The target is a W2 domain-containing protein from Euteleostomi.

Target sequence: MSDCSTPDESLSKRVLSPEELNRHLEKLLLEDMAGDEQIFDWVEANLDESQMSAPPFLRALMTAVCKAAVTGKHGEGEGYRGKSLWAQVDTTIIQRRLPVLLKYLNSDTERQLQALYALQALIVKLDQPPNLLRMFFDCLYDEDVISEDAFYKWENSKDPGEQQGKGVALKSVTAFFTWLREAEEESEDN

Starting minibinder: VEEARRKLIMLIRYYMRFIRENAGNAGDDDVKREREYLRQRIARLRRRVAREEEEERRRRGRQ

Here is the predicted structure of the unmutated complex.
Amino acid sequence: MSDCSTPDESLSKRVLSPEELNRHLEKLLLEDMAGDEQIFDWVEANLDESQMSAPPFLRALMTAVCKAAVTGKHGEGEGYRGKSLWAQVDTTIIQRRLPVLLKYLNSDTERQLQALYALQALIVKLDQPPNLLRMFFDCLYDEDVISEDAFYKWENSKDPGEQQGKGVALKSVTAFFTWLREAEEESEDN
Amino acid sequence: VEEARRKLIMLIRYYMRFIRENAGNAGDDDVKREREYLRQRIARLRRRVAREEEEERRRRGRQ
């Protein structure tokens, strides 16, 4: 009668699934409106250093922050004639989360690329509202969350696992990349 | 702070070009919405630059 140990002891190090990460971070950011310190505490309590830099966490974090920042305006005004739903970005929410985003993206191009993939997937899930991705790109660039190198890597990426919605996404941000290239040329000062 | 200023300058140049290129269509609803969006983006970046300049002044005053 000595073999009644629970299997739970063998799971002393729990690895949260991508779905669990999404659920927990969305609860913290959208339901609880947790302060940054509560988010930092949760991450330190539940993830080790390698998981903090891994795609499942980075994607879940970016998705939750961006989802919190999406505001919907229905076309109830007379200016819309049966067009698709549209949404906007509340940049104050992005600004309030800069300490969290900057800490875990850590000015690292590969981590930032994962965040962009998460944003691409979110836009697909929202049925690709017009201008929403460009508004996010503008804000993320302006606030230094995502570097030019990461944006260009995302633009040129041929990762077969990240092609869902990429064609529509690329078209929606053409103006962003046109502006980004022009700004780079002007700063080089011919 | 220098990076934020650079972004602000580039955004203002983009805004002025947008206004110039759309001068004949200033009454179009899509042009009006984009103009207002760019104005709001510029205003936000200006506030960021101002905040960073104030922080830099306080840091230098303490050295």

All the structures and changes in binding described here were predicted by computation, not measured.

## Trial 1: K7Y + M10N

On the binder's first helix, K7 lay against the target's Y141, hydrogen-bonded to its backbone and formed a salt bridge with D144. M10 rested on target residues W179, A183 and E186. With both mutated, the design came out behind in the prediction, so the starting sequence remained the current lead.

The binder shifted: Y7 gained nonpolar contacts and a hydrogen bond to target E148, while N10 held on to W179 alone. These gains probably did not repay the lost salt bridge and methionine packing.

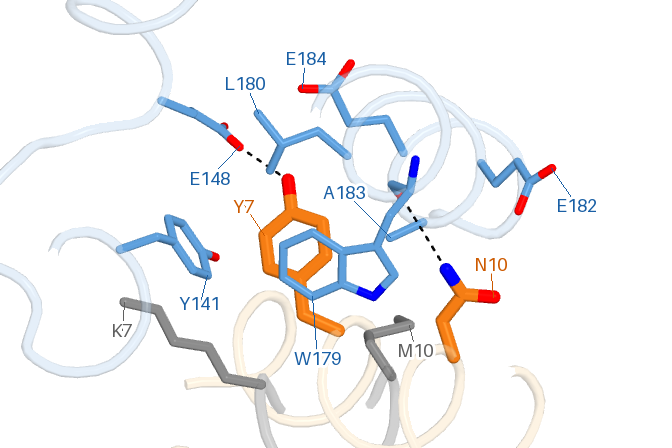
K7Y + M10N near target Y141, E148, W179 and A183, with old side chains in gray, new ones in orange and target residues in blue. These views use one predicted model apiece and draw its polar contacts as dashes; the description keeps to bonds found in a majority of the models.

## Trial 2: Y14K

Y14, which leaned on the target's W179, became lysine. Predicted binding was improved, and Y14K was carried forward. The lysine still touched W179, so the contacts offer no clear explanation, though a positive charge may suit this acidic surface.

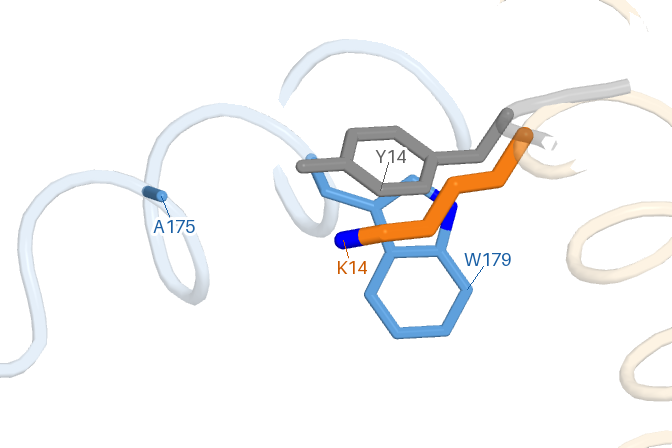
Y14K beside target A175 and W179.

## Trial 3: R13K + R44Y

R13 formed a salt bridge with target E186, and R44, on the second helix, sat against target T91. Replacing both gave a much lower predicted affinity. K13 kept the salt bridge, while Y44 left T91 for the target's Q95 and E143. That makes position 44 the likelier cause, although neither mutation was tested alone.

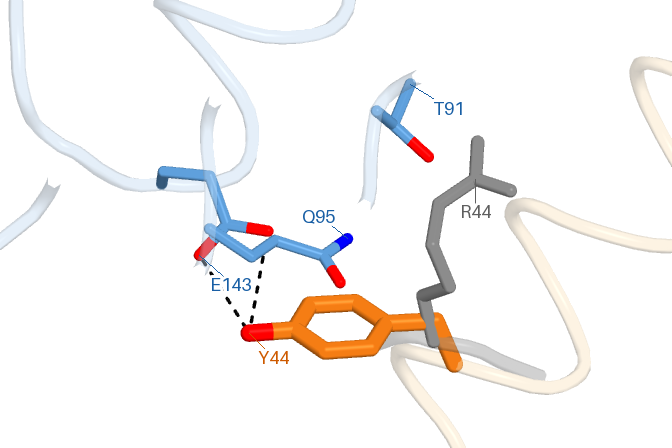
R44Y with target T91, Q95 and E143.

## Trial 4: Y37M

Y37 lay against the target's M135 and D138 and hydrogen-bonded to the latter. With methionine there, the design was expected to be a much weaker binder. M37 touched only target R134, and the binder's M10 lost contact with W179. In this setting, methionine apparently offered too little in exchange for the tyrosine's contacts.

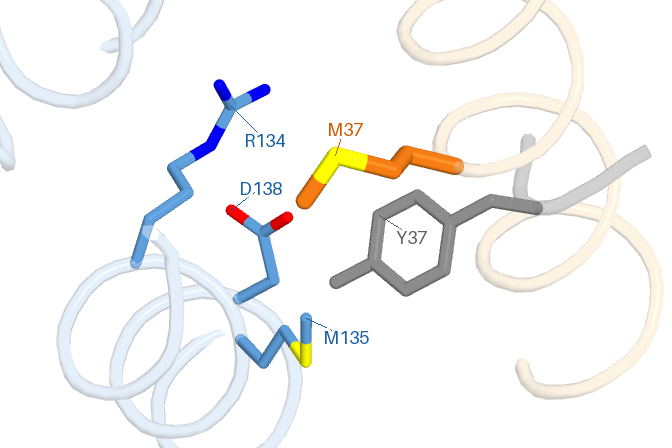
Y37M with target R134, M135 and D138.

## Trial 5: R44V

This mutation swapped the arginine resting on target T91 for valine. The variant came out far behind in the prediction. V44 only grazed target Q95, suggesting that the short side chain could not reach the surface from where the helix sat.

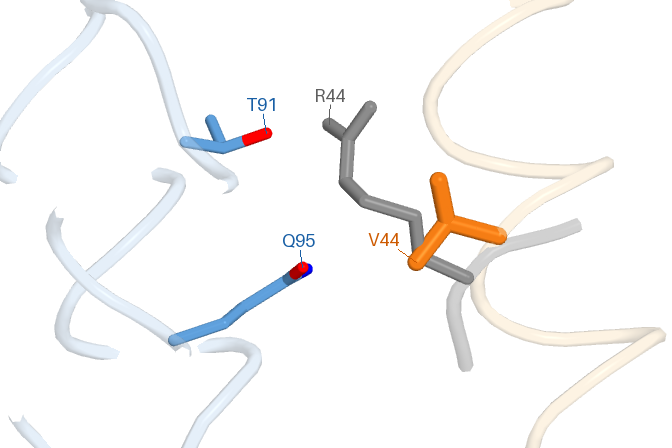
R44V near target T91 and Q95.

## Trial 6: E34D + R48E

E34 paired with the target's R134, while R48 formed a salt bridge with target D144 and a hydrogen bond to the backbone of D142. Predicted binding was sharply reduced by the two mutations. Neither new residue kept a stable contact. Aspartate may be too short to reach R134, and glutamate at 48 would probably be repelled by the acidic patch.

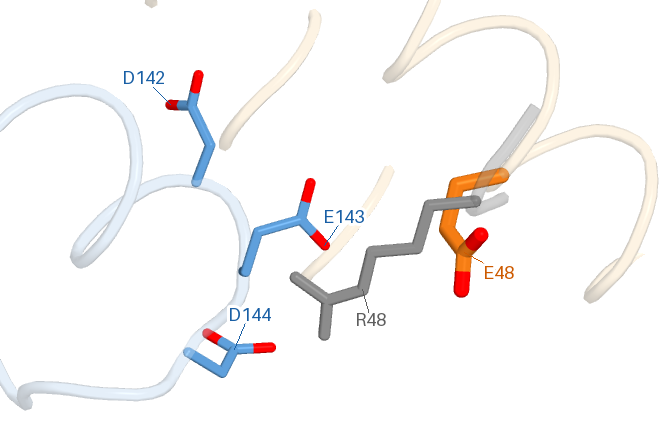
R48E facing target D142, E143 and D144.

## Trial 7: R41E + R48I

R41 made salt bridges with target D138 and D142, next to R48's hold on D142 and D144. With glutamate and isoleucine in their places, predicted affinity was far lower. No reliable binding position emerged, plausibly because the target's acidic stretch had lost its positive partners and now faced a negative charge.

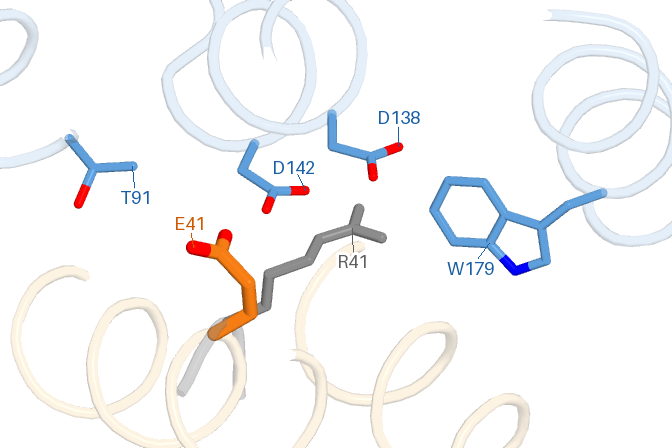
R41E laid onto the current lead's pose, near target D138, D142 and W179.

## Trial 8: Y37M + R44V

The mutations from trials 4 and 5 were combined, replacing the tyrosine on target M135 and D138 and the arginine on target T91. The pair came out ahead in the prediction and joined Y14K in the current lead.

The binder settled into a different position. M37 now nestled against target N131, R134 and M135, while V44 touched T91 and made a backbone hydrogen bond with Q95. The binder's L45 reached target D142, and its R47 hydrogen-bonded to T91 and Q95. Each mutation had fared badly alone, so shrinking both side chains may have allowed a fit that neither could produce separately.

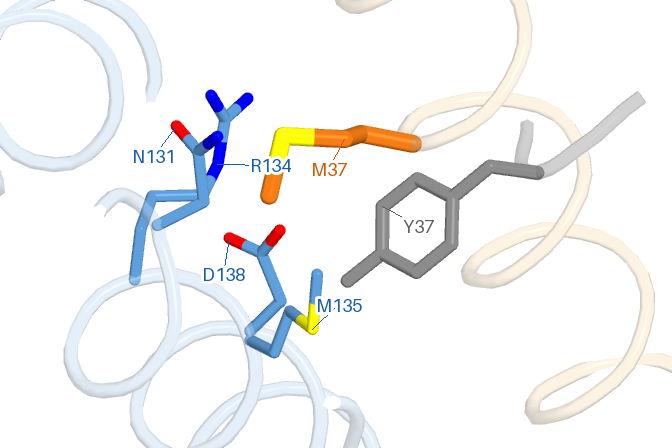
Y37M among target N131, R134, M135 and D138.

## Trial 9: R33Q + L45Q

R33 only brushed target N131, whereas L45 rested on target D142. Turning both into glutamine was expected to give a far weaker binder. The pose moved, leaving Q33 just grazing target Q88 and Q45 scarcely meeting D142, and the binder's M37 lost N131 and R134. Giving up the leucine's packing may have unseated the helix.

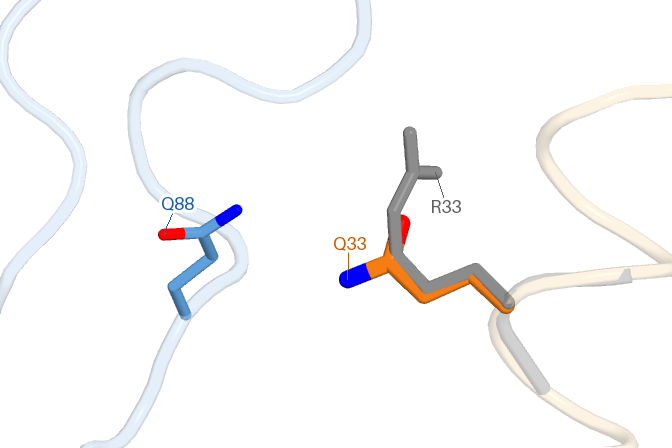
R33Q near target Q88, with the earlier binder laid onto the new pose.

## Trial 10: L45I + R51L

L45 lay on the target's D142, and R51 formed a salt bridge with neighboring E143. Predicted binding was greatly reduced when they became isoleucine and leucine. The binder could not be placed with confidence. The lost charge pair, isoleucine's different branching or both could be responsible.

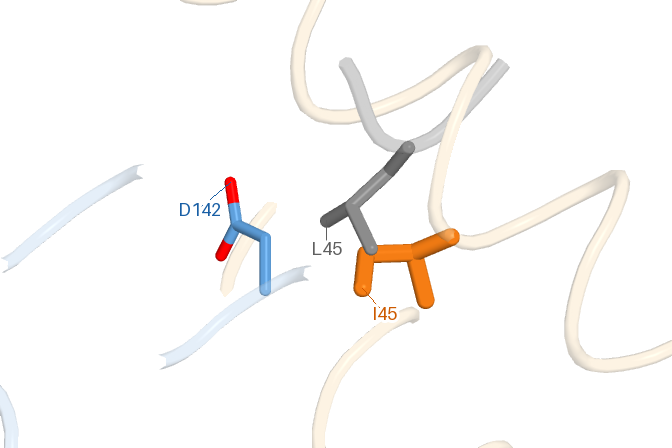
L45I beside target D142.

## Trial 11: K7V + R41D

K7 engaged target Y141 and D144, while R41 paired with target D138 and D142 and touched W179. The double mutant fell far behind in the prediction. It had no dependable pose, and as in trial 7, an acid at position 41 probably repelled the target's aspartates. Valine also could not supply K7's salt bridge.

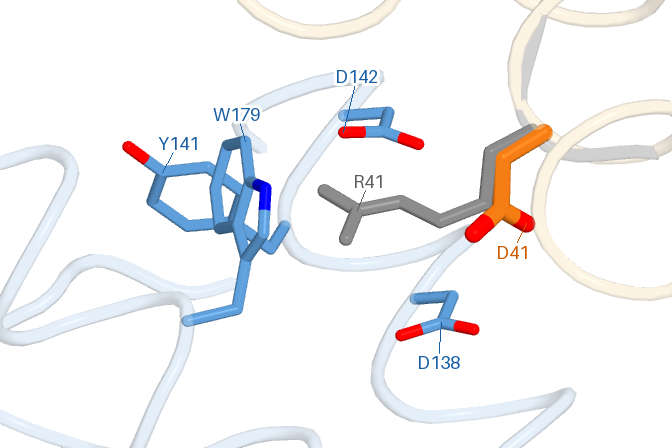
R41D laid onto the current lead's pose, with target D138, Y141, D142 and W179.

## Trial 12: M10F

M10, now touching only target A183, was changed to phenylalanine. Predicted binding was essentially unchanged, and methionine stayed. The ring spread across target W179, A183 and E186, but this broader contact brought no evident benefit.

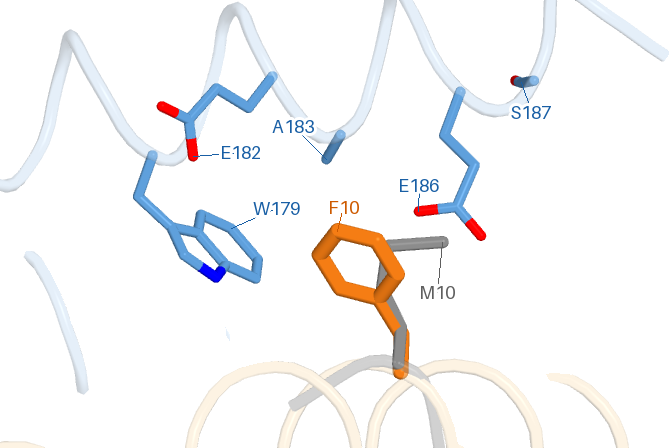
M10F near target W179, E182, A183 and E186.

## Trial 13: L11A + Y15F

L11 touched the target's W179, and Y15 had no lasting contact with the target. Predicted affinity was higher with alanine and phenylalanine, so both entered the current lead.

A11 still met W179, F15 stayed off the interface, and the binder's M10 gained contacts with target W179 and E182. A smaller residue at 11 may have let the first helix fit more snugly, but its effect cannot be separated from that of Y15F.

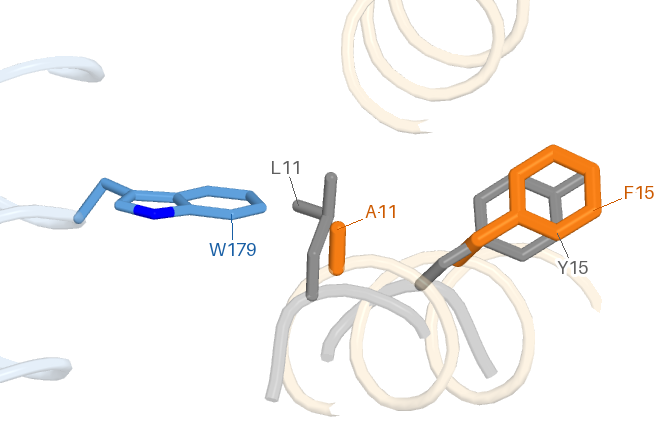
L11A + Y15F with target W179.

## Trial 14: E3N + V44Q

E3 sat near the similarly charged target D144. V44 lay against target T91 and C139, with a backbone hydrogen bond to Q95. Mutating both left the design far behind in the prediction.

N3 hydrogen-bonded to D144 and Q44 to T91, but the binder shifted. Its A11 left target W179, and M10 and K14 lost their contacts with target E182. The new hydrogen bonds seem to have been outweighed by a poorer overall fit.

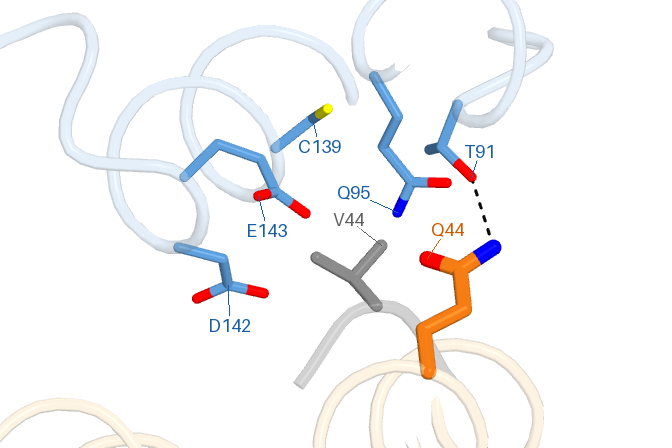
V44Q near target T91, Q95 and C139.

## Trial 15: K14E + E34R

K14 rested on target W179 and paired with E182, while E34 paired with target R134. Reversing both charges made predicted affinity much lower. No convincing complex formed, probably because each new residue would face its own charge. The binder's net charge was the same, which suggests that placement matters.

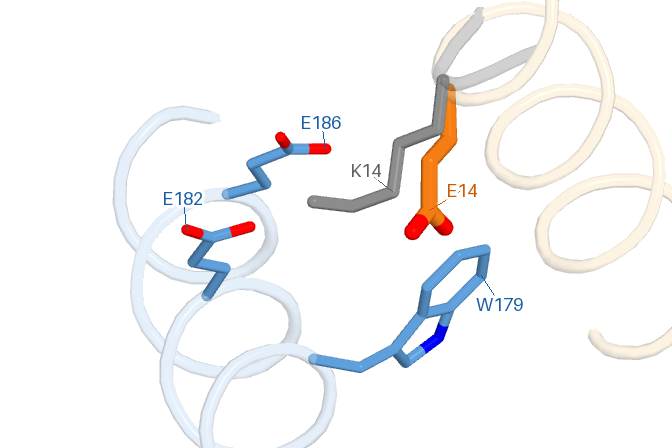
K14E laid onto the current lead's pose, near target W179, E182 and E186.

## Trial 16: E34W + R47F

Aromatic residues replaced E34, the partner of target R134, and R47, which touched target T92 and hydrogen-bonded to T91 and Q95. The result was expected to be a much weaker binder. Its position on the target was uncertain, and the bulky rings presumably could not stand in for those polar interactions.

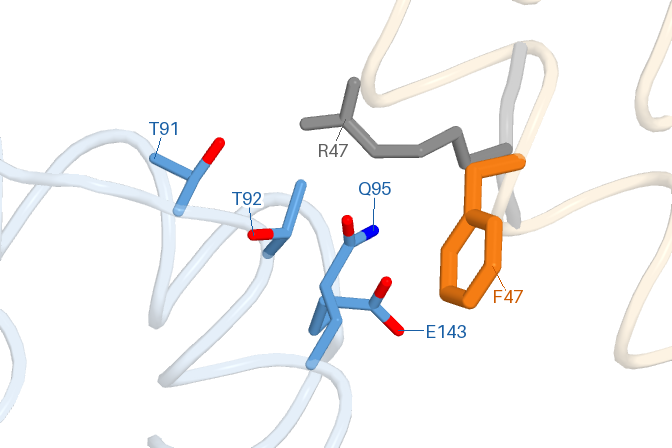
R47F laid onto the current lead's pose, with target T91, T92, Q95 and E143.

## Trial 17: R33M + R48W

R33 made only glancing contact with target N131, while R48 engaged the target's D142 backbone, E143 and D144. Predicted binding was strongly reduced with methionine and tryptophan. Again no trustworthy pose emerged. Losing R48 is the likelier cause, since every variant lacking it fared badly, though each carried a second mutation.

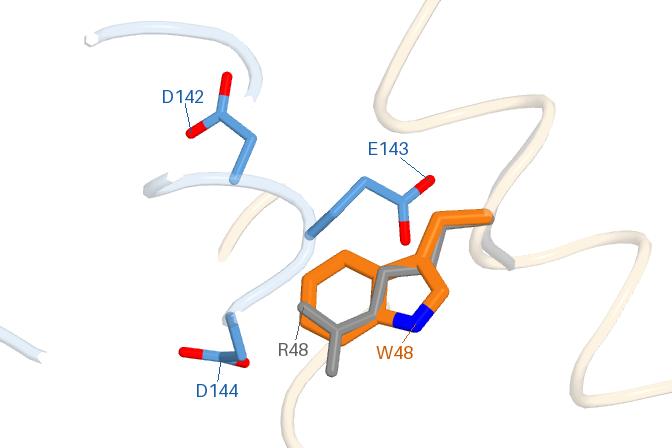
R48W laid onto the current lead's pose, facing target D142, E143 and D144.

## What this target wants from a binder

The best design was that of trial 13, carrying L11A + Y14K + Y15F + Y37M + R44V. It came out far ahead of the starting design in the prediction, with a confidently modelled interface.

Final sequence: VEEARRKLIMAIRKFMRFIRENAGNAGDDDVKREREMLRQRIAVLRRRVAREEEEERRRRGRQ

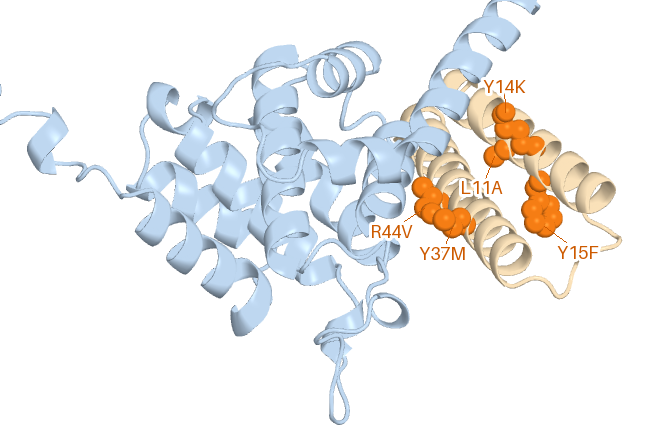
The final complex, with the target in pale blue, the binder in pale orange and side chains that differ from the start as orange spheres.

The predictions favor long, positive side chains facing the target's acidic residues: binder R41 at D138 and D142, K7 and R48 at D144, R51 at E143, and K14 at E182. The target's R134 calls for the opposite charge, supplied by binder E34, while binder R47 offers hydrogen bonds to target T91 and Q95.

Between these polar contacts, modest nonpolar side chains are favored. Binder M10, A11 and L38 cover target W179, M37 lies on N131, R134 and M135, V44 meets T91 and C139, and L45 rests on D142. A larger ring at binder position 10 added nothing, and M37 and V44 helped only as a pair.

The predictions argue against reversing the binder's paired charges, trading its interface arginines at 47, 48 or 51 for hydrophobic residues, or putting glutamine at 44 or 45. These warnings come from double mutations, so they are firmer as a pattern than for any single position.